# Editing a minibinder against a Verrucomicrobiota carbohydrate binding domain-containing protein

The target was a carbohydrate binding domain-containing protein from Verrucomicrobiota.

Target sequence: MRTLRLALLAGMLSLGAGRLAAQTPIEGEDFENVKAQLVDWSATWQPAGEPAVYRPAAKWDSPFTIVADSADAHSGNQALKWEFSGEIQGMVLLNFPPLQVNATELELRFFVKTRGIDKAGRLAVDEADSSGKRLKSNWAAVLVQPSDSWTEVVWRGKVGGDTSRLRVFLAYDGMPAGATVWIDDITVKPVPGN

Starting minibinder sequence: MSERSKKIEEKSRAFAEKYGVDYQPDGEPFEVDKELKEAAFDLFDEVGLPEYTPLVEFAHETGKDVRLRPRIVDDEYFIELIV

In silico complex, binder last:
């Protein structure tokens, strides 16, 4: 398994106003070569004290962390761990780095494990061009069921001819304190026959 | 004000002018209705908030109104999504 994984290309830091459109896309992610603090991953959530208001995570202290976890992995030695120290009353979304794609029918796969969650998450998959500009919004009905064992999430879809990136979001409507989501072994591949 | 914050302000002001909406920081929120939805999504891309797009879609799927409110806090301009 480890010998067939695609290497992750690290995202580039944006150093100017003209570099805010998109991060460098990745081709997959097995988390084996990332630092403990995952700088290319982020989330957006509703802050406490102002119900139904959403702000970018980087602006406010958050009731969660997004880190590499060496104690629990689907394969290899590390996974992403999204751990909540506090309750989220509204939506919270985990933002994937953009995924590089080059085919018109695609299969996105990753593994998820959860703890302290009794509702499904939802996966949104947007199409973007090579500059990171949105071409189409796909608020997908792919559900991520809670499970205390690793389960595979699969999104399969057709994309437009100008699509070269997928923008992927994992969303929950509410999150209890103490909840945890692990993610590992993200791949995106053409469906055979493309 | 940071370079990112200046860009958000610039793009938000251009959006407000183009679509005839109030963009005053800390002012009244304005509604993202179906006529403004795609324009708002374009704004989110321009300012590096692509996650706001699925938030709007989820809110509308569940029958909730969505509003935007520009804010300045600690000399930084940002956009609040209100559901």
């Amino acid at each position: 398994m480890r010998t067939l994984r695609l290497a992750l290309l690290a995202g580039m830091l944006s150093l100017g106003a003209g570099r805010l459109a998109a991060q460098t896309p990745i081709e997959g992610e097995d988390f084996e070569n990332v630092k403990a603090q995952l700088v290319d991953w982020s989330a957006t959530w509703q802050p406490a004290g102002e119900p139904a208001v959403y702000r970018p995570a980087a602006k406010w202290d958050s009731p969660f962390t997004i880190v590499a976890d060496s104690a629990d992995a689907h394969s290899g030695n590390q996974a992403l761990k999204w751990e909540f120290s506090g309750e989220i009353q509204g939506m919270v979304l985990l933002n994937f780095p953009p995924l590089q794609v080059n085919a018109t029918e695609l299969e996105l796969r990753f593994f998820v494990k959860t703890r302290g969650i009794d509702k499904a998450g939802r996966l949104a998959v947007d199409e973007a061009d090579s500059s990171g500009k949105r071409l189409k919004s796909n608020w997908a009905a792919v559900l991520v069921q809670p499970s205390d064992s690793w389960t595979e999430v699969v999104w399969r879809g057709k994309v437009g001819g100008d699509t070269s990136r997928l923008r992927v979001f994992l969303a929950y409507d509410g999150m209890p304190a103490g909840a945890t989501v692990w993610i590992d072994d993200i791949t995106v591949k053409p469906v055979p026959g493309n | 004000m940071s370079e990112r914050s200046k860009k958000i302000e610039e793009k938000s002001r251009a959006f407000a002018e183009k679509y005839g909406v109030d963009y005053q920081p800390d002012g009244e929120p304005f509604e993202v209705d179906k006529e403004l939805k795609e324009a708002a999504f374009d704004l989110f891309d321009e300012v590096g908030l692509p996650e706001y797009t699925p938030l709007v879609e989820f809110a509308h799927e569940t029958g909730k109104d969505v509003r935007l409110r520009p804010r300045i806090v600690d000399d930084e301009y940002f956009i609040e999504l209100i559901v």

All structures and effects described here were predicted by computation, and none was measured by experiment.

## Tyr52→Asp and Leu55→Tyr

Introduced into the starting design, Tyr52→Asp and Leu55→Tyr produced a large loss in predicted binding. In the binder's third helix, Tyr52 had hydrogen-bonded to the backbone of target Tyr54, while Leu55 had nestled among target Thr44, Tyr54, Met91 and Leu93. The candidate could not be placed reliably on the target. A bulky tyrosine may have crowded that largely nonpolar site, or aspartate may have replaced the ring poorly. The starting design remained the incumbent.

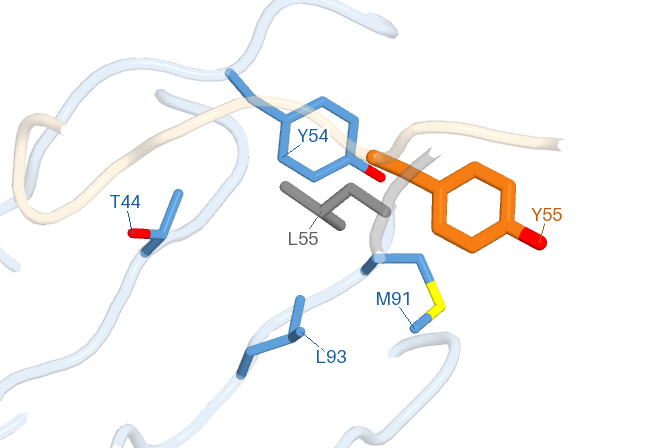
Leu55→Tyr, with the candidate laid onto the earlier pose, showing the old side chain in gray, the new in orange, and target Thr44, Tyr54, Met91 and Leu93 in blue. Each close-up shows one of several predicted models, with close polar atoms joined by dashes; the description keeps to bonds found in a majority of the models.

## Thr53→Lys

Predicted affinity after Thr53→Lys was sharply reduced. From the third helix, threonine had only grazed target Asp126, Arg134 and Ser137. Lysine lay against that arginine, bringing positive charges together, and the binder shifted. Repulsion was a plausible cause, especially as the binder's second helix formed salt bridges with the same arginine. The edit was dropped.

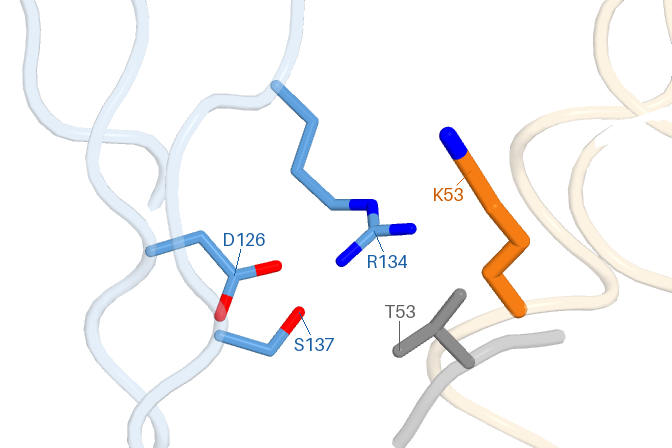
Thr53→Lys beside target Asp126, Arg134 and Ser137.

## Leu81→Phe

The Leu81→Phe candidate came out about level in predicted affinity. Leu81, in the binder's second strand, had shared a backbone hydrogen bond with target Tyr54. Phenylalanine lacked that bond and only brushed target Ala52, Val53 and Met91. The contacts did not explain why this cost so little, and leucine stayed.

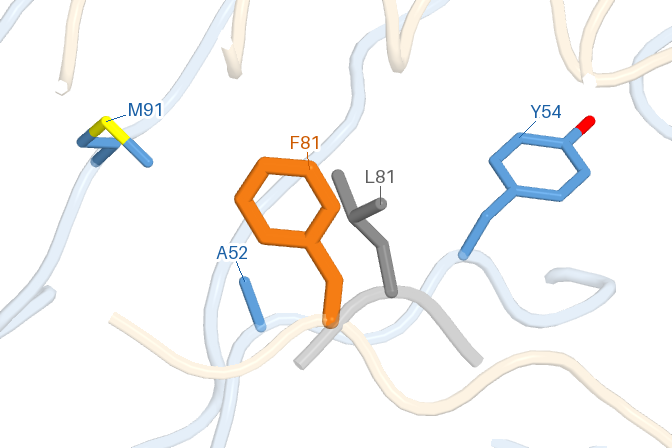
Leu81→Phe with target Ala52, Tyr54 and Met91.

## Val73→Glu

Placed in the incumbent, Val73→Glu produced a gain in predicted binding. Valine, in the binder's first strand, had made no lasting contact with the target. The longer, negatively charged glutamate formed a salt bridge with target Arg55, which probably contributed to the gain. Elsewhere, binder Glu61 settled against target Trp139, and binder Phe78 against target Pro56. This candidate became the incumbent.

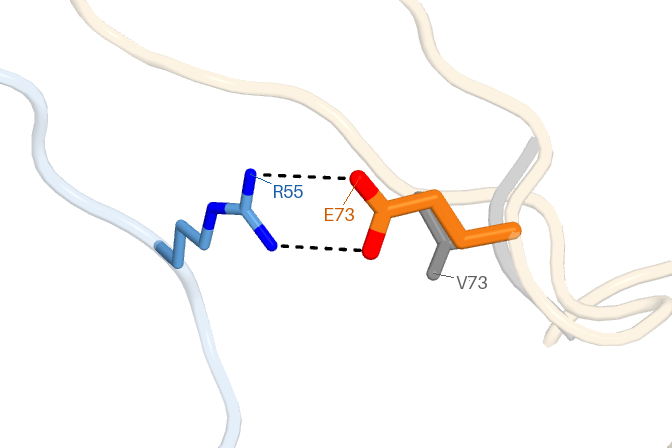
Val73→Glu and target Arg55, with the old binder laid onto the new pose.

## Lys64→Tyr

Computed affinity fell after Lys64→Tyr. From a binder loop, lysine had formed a salt bridge with target Asp173, which tyrosine scarcely reached. The neutral ring apparently offered nothing to replace the attraction between opposite charges, and lysine was retained.

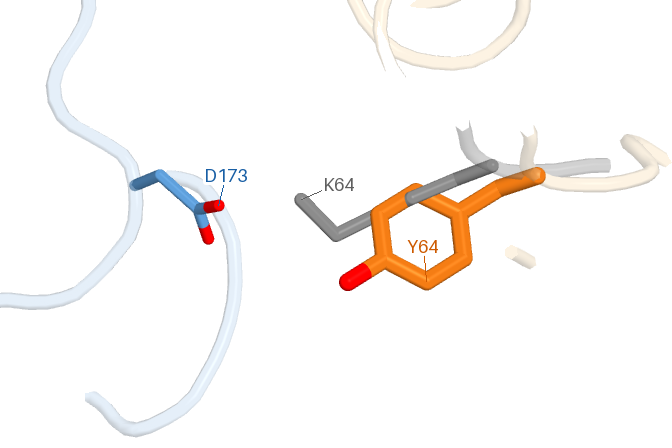
Lys64→Tyr next to target Asp173.

## Leu49→Ile

The Leu49→Ile candidate roughly matched the incumbent in predicted affinity. The binder's loop leucine had rested on target Pro56, whereas isoleucine made only glancing contact with target Ala17 and Pro56. Moving the side chain's branch point loosened a contact that seemingly mattered little. The edit was not kept.

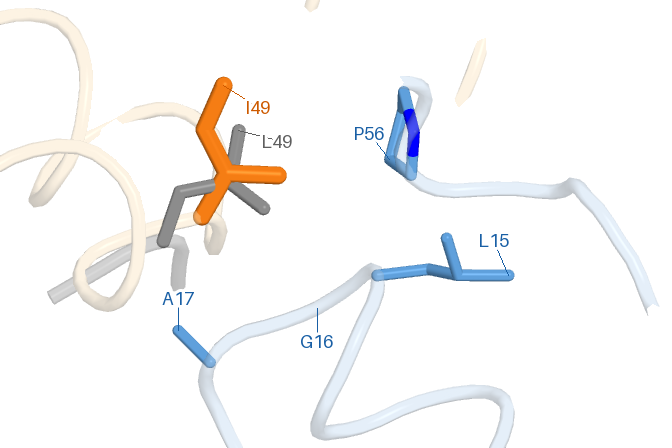
Leu49→Ile with target Leu15, Gly16, Ala17 and Pro56.

## Glu80→Arg

Introduced into the incumbent, Glu80→Arg produced essentially no net change in modelled binding. The second-strand glutamate had lain against target Val53 and Arg55, forming a salt bridge with the latter. Arginine instead met target Pro51, and the pose shifted.

Binder Leu55 lost its contact with target Tyr54, binder Leu81 its backbone bond to that residue, and binder Phe78 its contact with target Pro56. Binder Glu57 also neared the like charge of target Asp126. Perhaps in compensation, binder Glu51 gained a salt bridge with target Arg19 and contact with target Tyr54. The incumbent stood.

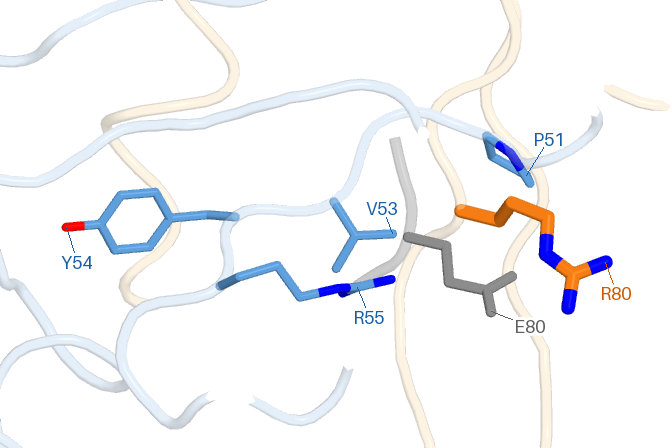
Glu80→Arg alongside target Pro51, Val53, Tyr54 and Arg55.

## Glu57→Thr

Predicted affinity after Glu57→Thr was about the same. At this third-helix position, both residues leaned on target Trp139. Threonine added a backbone hydrogen bond with it, and binder Thr62 came against target Arg122, without evident benefit. The negative charge thus appeared dispensable, although the incumbent kept its glutamate.

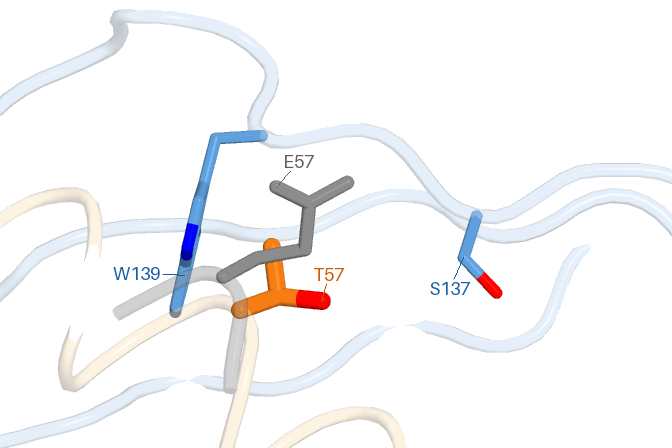
Glu57→Thr near target Ser137 and Trp139.

## Pro50→Gln and Glu61→Leu

The candidate carrying Pro50→Gln and Glu61→Leu showed a predicted affinity gain. Early in the third helix, proline had skimmed target Arg167, and glutamine was similarly peripheral to target Gly18 and Ala21. Farther along, Glu61 had touched and hydrogen-bonded to target Trp139. Leucine gave up the bond but fitted against both target Trp139 and Arg122, while binder Glu57 gained contact with target Ser137.

An indole ring and the hydrocarbon stem of an arginine can both accommodate a nonpolar neighbor, which may explain the gain, though neither edit was tested alone. Both entered the new incumbent.

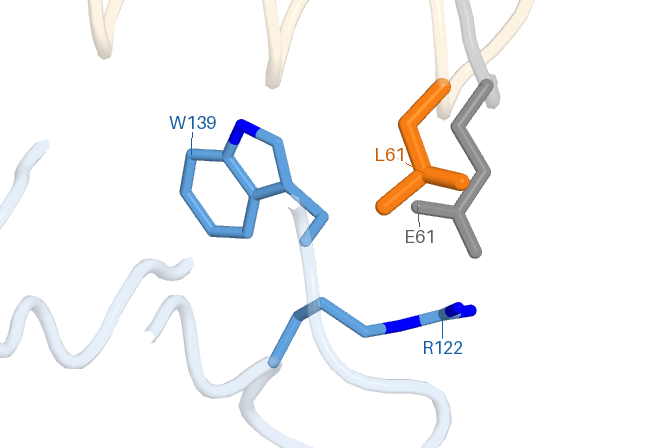
Glu61→Leu with target Arg122 and Trp139.

## Phe41→Met and Pro54→Met

Together, Phe41→Met and Pro54→Met produced a loss in predicted binding. In the second helix, Phe41 had covered target Arg134 and Ser137, and methionine kept only the arginine. In the third, Pro54 had sat against target Leu93 and Phe169, and methionine additionally reached target Asp126 and Trp139.

The pose shifted, and target Tyr54 gained contact with binder Tyr52 while losing its packing against binder Leu81 and Val83. Extra reach in one place may have unseated the strand elsewhere, but the edits' effects could not be separated. Both were discarded.

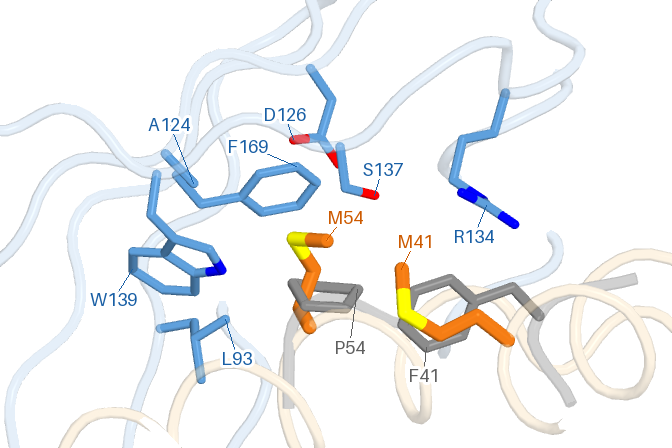
Pro54→Met and Phe41→Met with target Leu93, Asp126, Arg134, Ser137, Trp139 and Phe169.

## Glu57→Arg and Glu80→Arg

Modelled affinity was reduced after Glu57→Arg and Glu80→Arg. Binder Glu57 had contacted target Ser137 and Trp139. Arginine kept the tryptophan contact and paired with target Asp126, but also approached the positive target Arg134. Binder Arg80 again traded target Val53 and Arg55 for Pro51. As the pose moved, binder Glu73 lost its salt bridge to target Arg55, and binder Leu49 left target Pro56.

Since Glu80→Arg alone had been neutral in an earlier incumbent, Arg57 or the combined charge reversal was the likelier cause. Neither edit was kept.

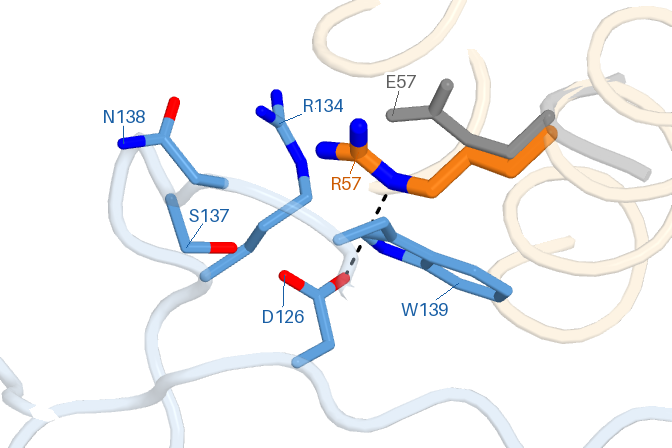
Glu57→Arg among target Asp126, Arg134, Ser137, Asn138 and Trp139.

## Tyr52→Trp and Phe78→Val

The candidate with Tyr52→Trp and Phe78→Val was predicted to bind about as well as the incumbent. Tryptophan gave up tyrosine's hydrogen bond to the backbone of target Tyr54 and spread across target Tyr54, Arg55 and Pro56. In the second strand, the smaller valine lost phenylalanine's contacts with target Arg55 and Pro56. Binder Lys64 also reached target Met91. A larger ring at one position may have offset the missing ring at the other. The incumbent was unchanged.

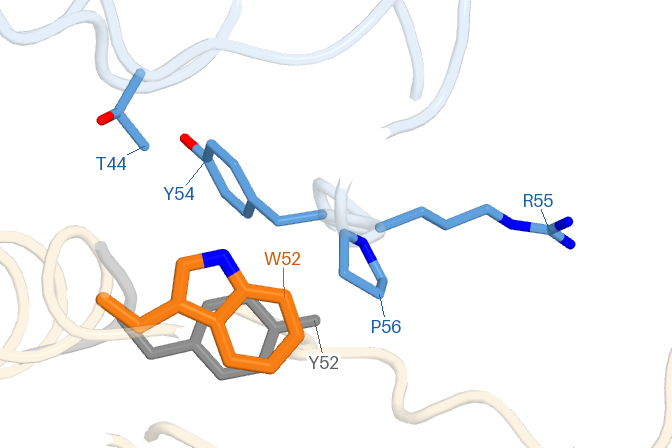
Tyr52→Trp with target Thr44, Tyr54, Arg55 and Pro56.

## Glu51→Asn and Phe58→Tyr

Introduced into the incumbent's third helix, Glu51→Asn and Phe58→Tyr produced a large loss in computed binding. Glutamate had lightly touched target Leu20 and Thr44, and asparagine grazed only the threonine. Phe58 had been surrounded by target Met91, Arg122, Trp139, Ala171, Tyr172 and Asp173, of which tyrosine lost Ala171 and Tyr172.

Burying a hydroxyl without a hydrogen-bond partner is costly, so this pocket may have suited the plain ring better. A contribution from Asn51 could not be excluded, and both edits were dropped.

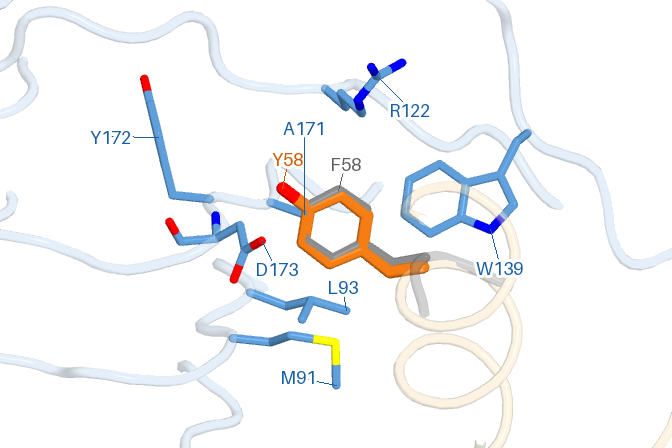
Phe58→Tyr among target Met91, Leu93, Arg122, Trp139, Ala171, Tyr172 and Asp173.

## Ala59→Lys and Leu81→Glu

Predicted affinity dropped steeply after Ala59→Lys and Leu81→Glu. The third-helix alanine had sat against target Met91, and the second-strand leucine had both touched target Tyr54 and bonded to its backbone. No dependable binding arrangement emerged for the candidate. Each edit put a charge where a nonpolar side chain had met the target, so either could have been responsible. The incumbent stayed.

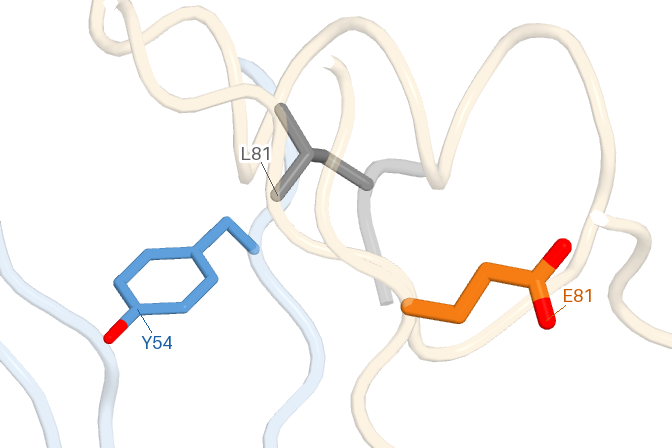
Leu81→Glu and target Tyr54, with the candidate laid onto the earlier pose.

## Gln50→Pro and Thr62→Trp

The candidate combining Gln50→Pro and Thr62→Trp gained predicted affinity. Glutamine had hardly engaged the target, and the restored proline made no persistent contact. At the other end of the third helix, threonine had only brushed target Asp173, whereas tryptophan lay across target Met91, Arg122, Ala171, Tyr172 and Asp173.

Binder Phe58 gave up target Met91 and Tyr172, both now reached by the indole. Binder Glu57 left target Ser137 and hydrogen-bonded to target Trp139, while binder Pro54 met that tryptophan and binder Tyr52 settled against target Tyr54. Broader coverage by Trp62 was a plausible explanation, though the edit was not isolated. Both edits were carried forward.

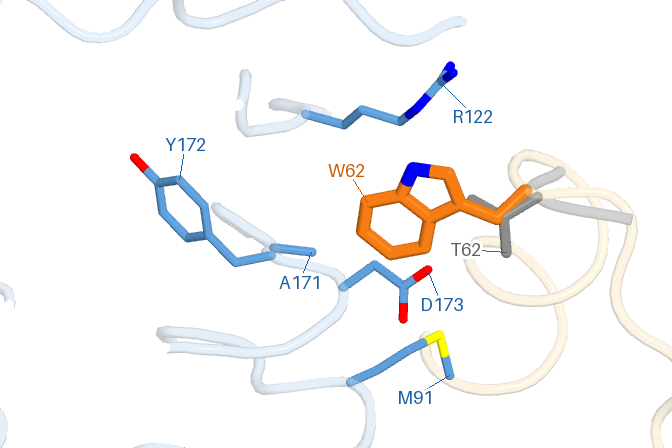
Thr62→Trp with target Met91, Arg122, Ala171, Tyr172 and Asp173.

## Tyr52→Phe

Made in the new incumbent, Tyr52→Phe produced no appreciable change in predicted binding. Removing the hydroxyl eliminated the hydrogen bond to the backbone of target Tyr54, but the ring still rested against that residue. As with tryptophan earlier, the bond appeared to add little net benefit. Tyrosine was retained.

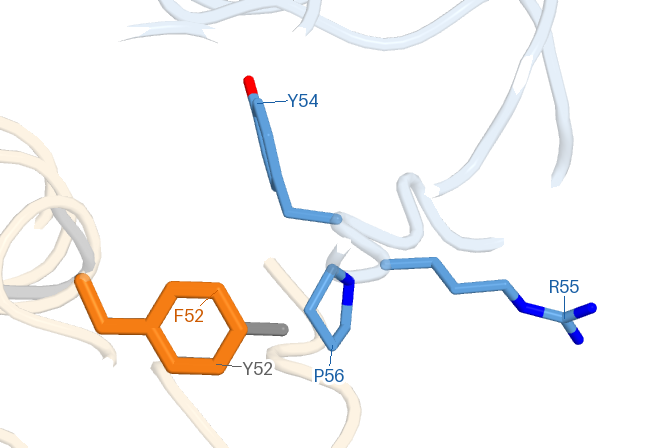
Tyr52→Phe beside target Tyr54, Arg55 and Pro56.

## The resulting design

The best design overall was: MSERSKKIEEKSRAFAEKYGVDYQPDGEPFEVDKELKEAAFDLFDEVGLPEYTPLVEFAHLWGKDVRLRPRIEDDEYFIELIV

It differed from the start by Glu61→Leu, Thr62→Trp and Val73→Glu, and its predicted binding was far better, with a confidently modelled interface. Leu61 was no longer among the interface contacts, leaving its final contribution uncertain.

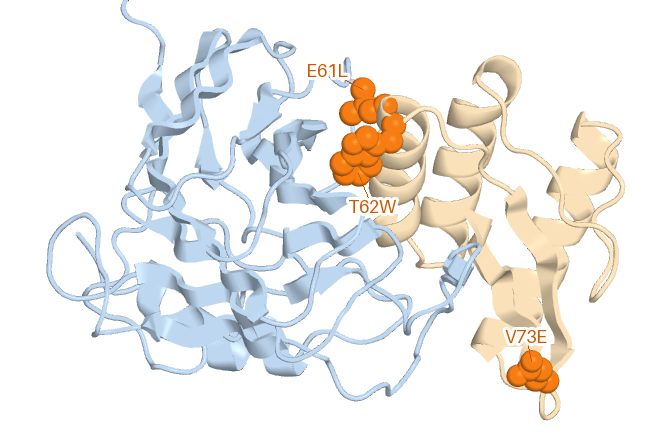
The whole final complex, with the target in pale blue, the binder in pale orange and the side chains that differ from the start as orange spheres.

## What this target wants from a binder

The predictions favored a nonpolar face on the binder's third helix. Pro54, Leu55, Phe58 and the small Ala59 covered the patch around target Met91, Leu93, Trp139 and Phe169, and the broad ring of binder Trp62 extended that coverage to target Tyr172. Binder position 52 accepted different aromatic rings. Alongside, the nonpolar binder residues Leu81 and Val83 made backbone hydrogen bonds with target Tyr54 and Ala52.

Around this core, the predictions favored complementary charges: binder Glu73 facing target Arg55, and binder Lys64 facing target Asp173. Binder Glu38, Asp42 and Asp45 paired with target Arg134, though they were never edited. Binder Glu57 and Glu80 were each replaceable.

The predictions argued against positive charge near target Arg134 and against losing the binder's Lys64 salt bridge. Less certainly, because the edits came in pairs, they disfavored bulkier residues at binder positions 54 and 55, a hydroxyl on the ring at 58, and charges at 52, 59 or 81.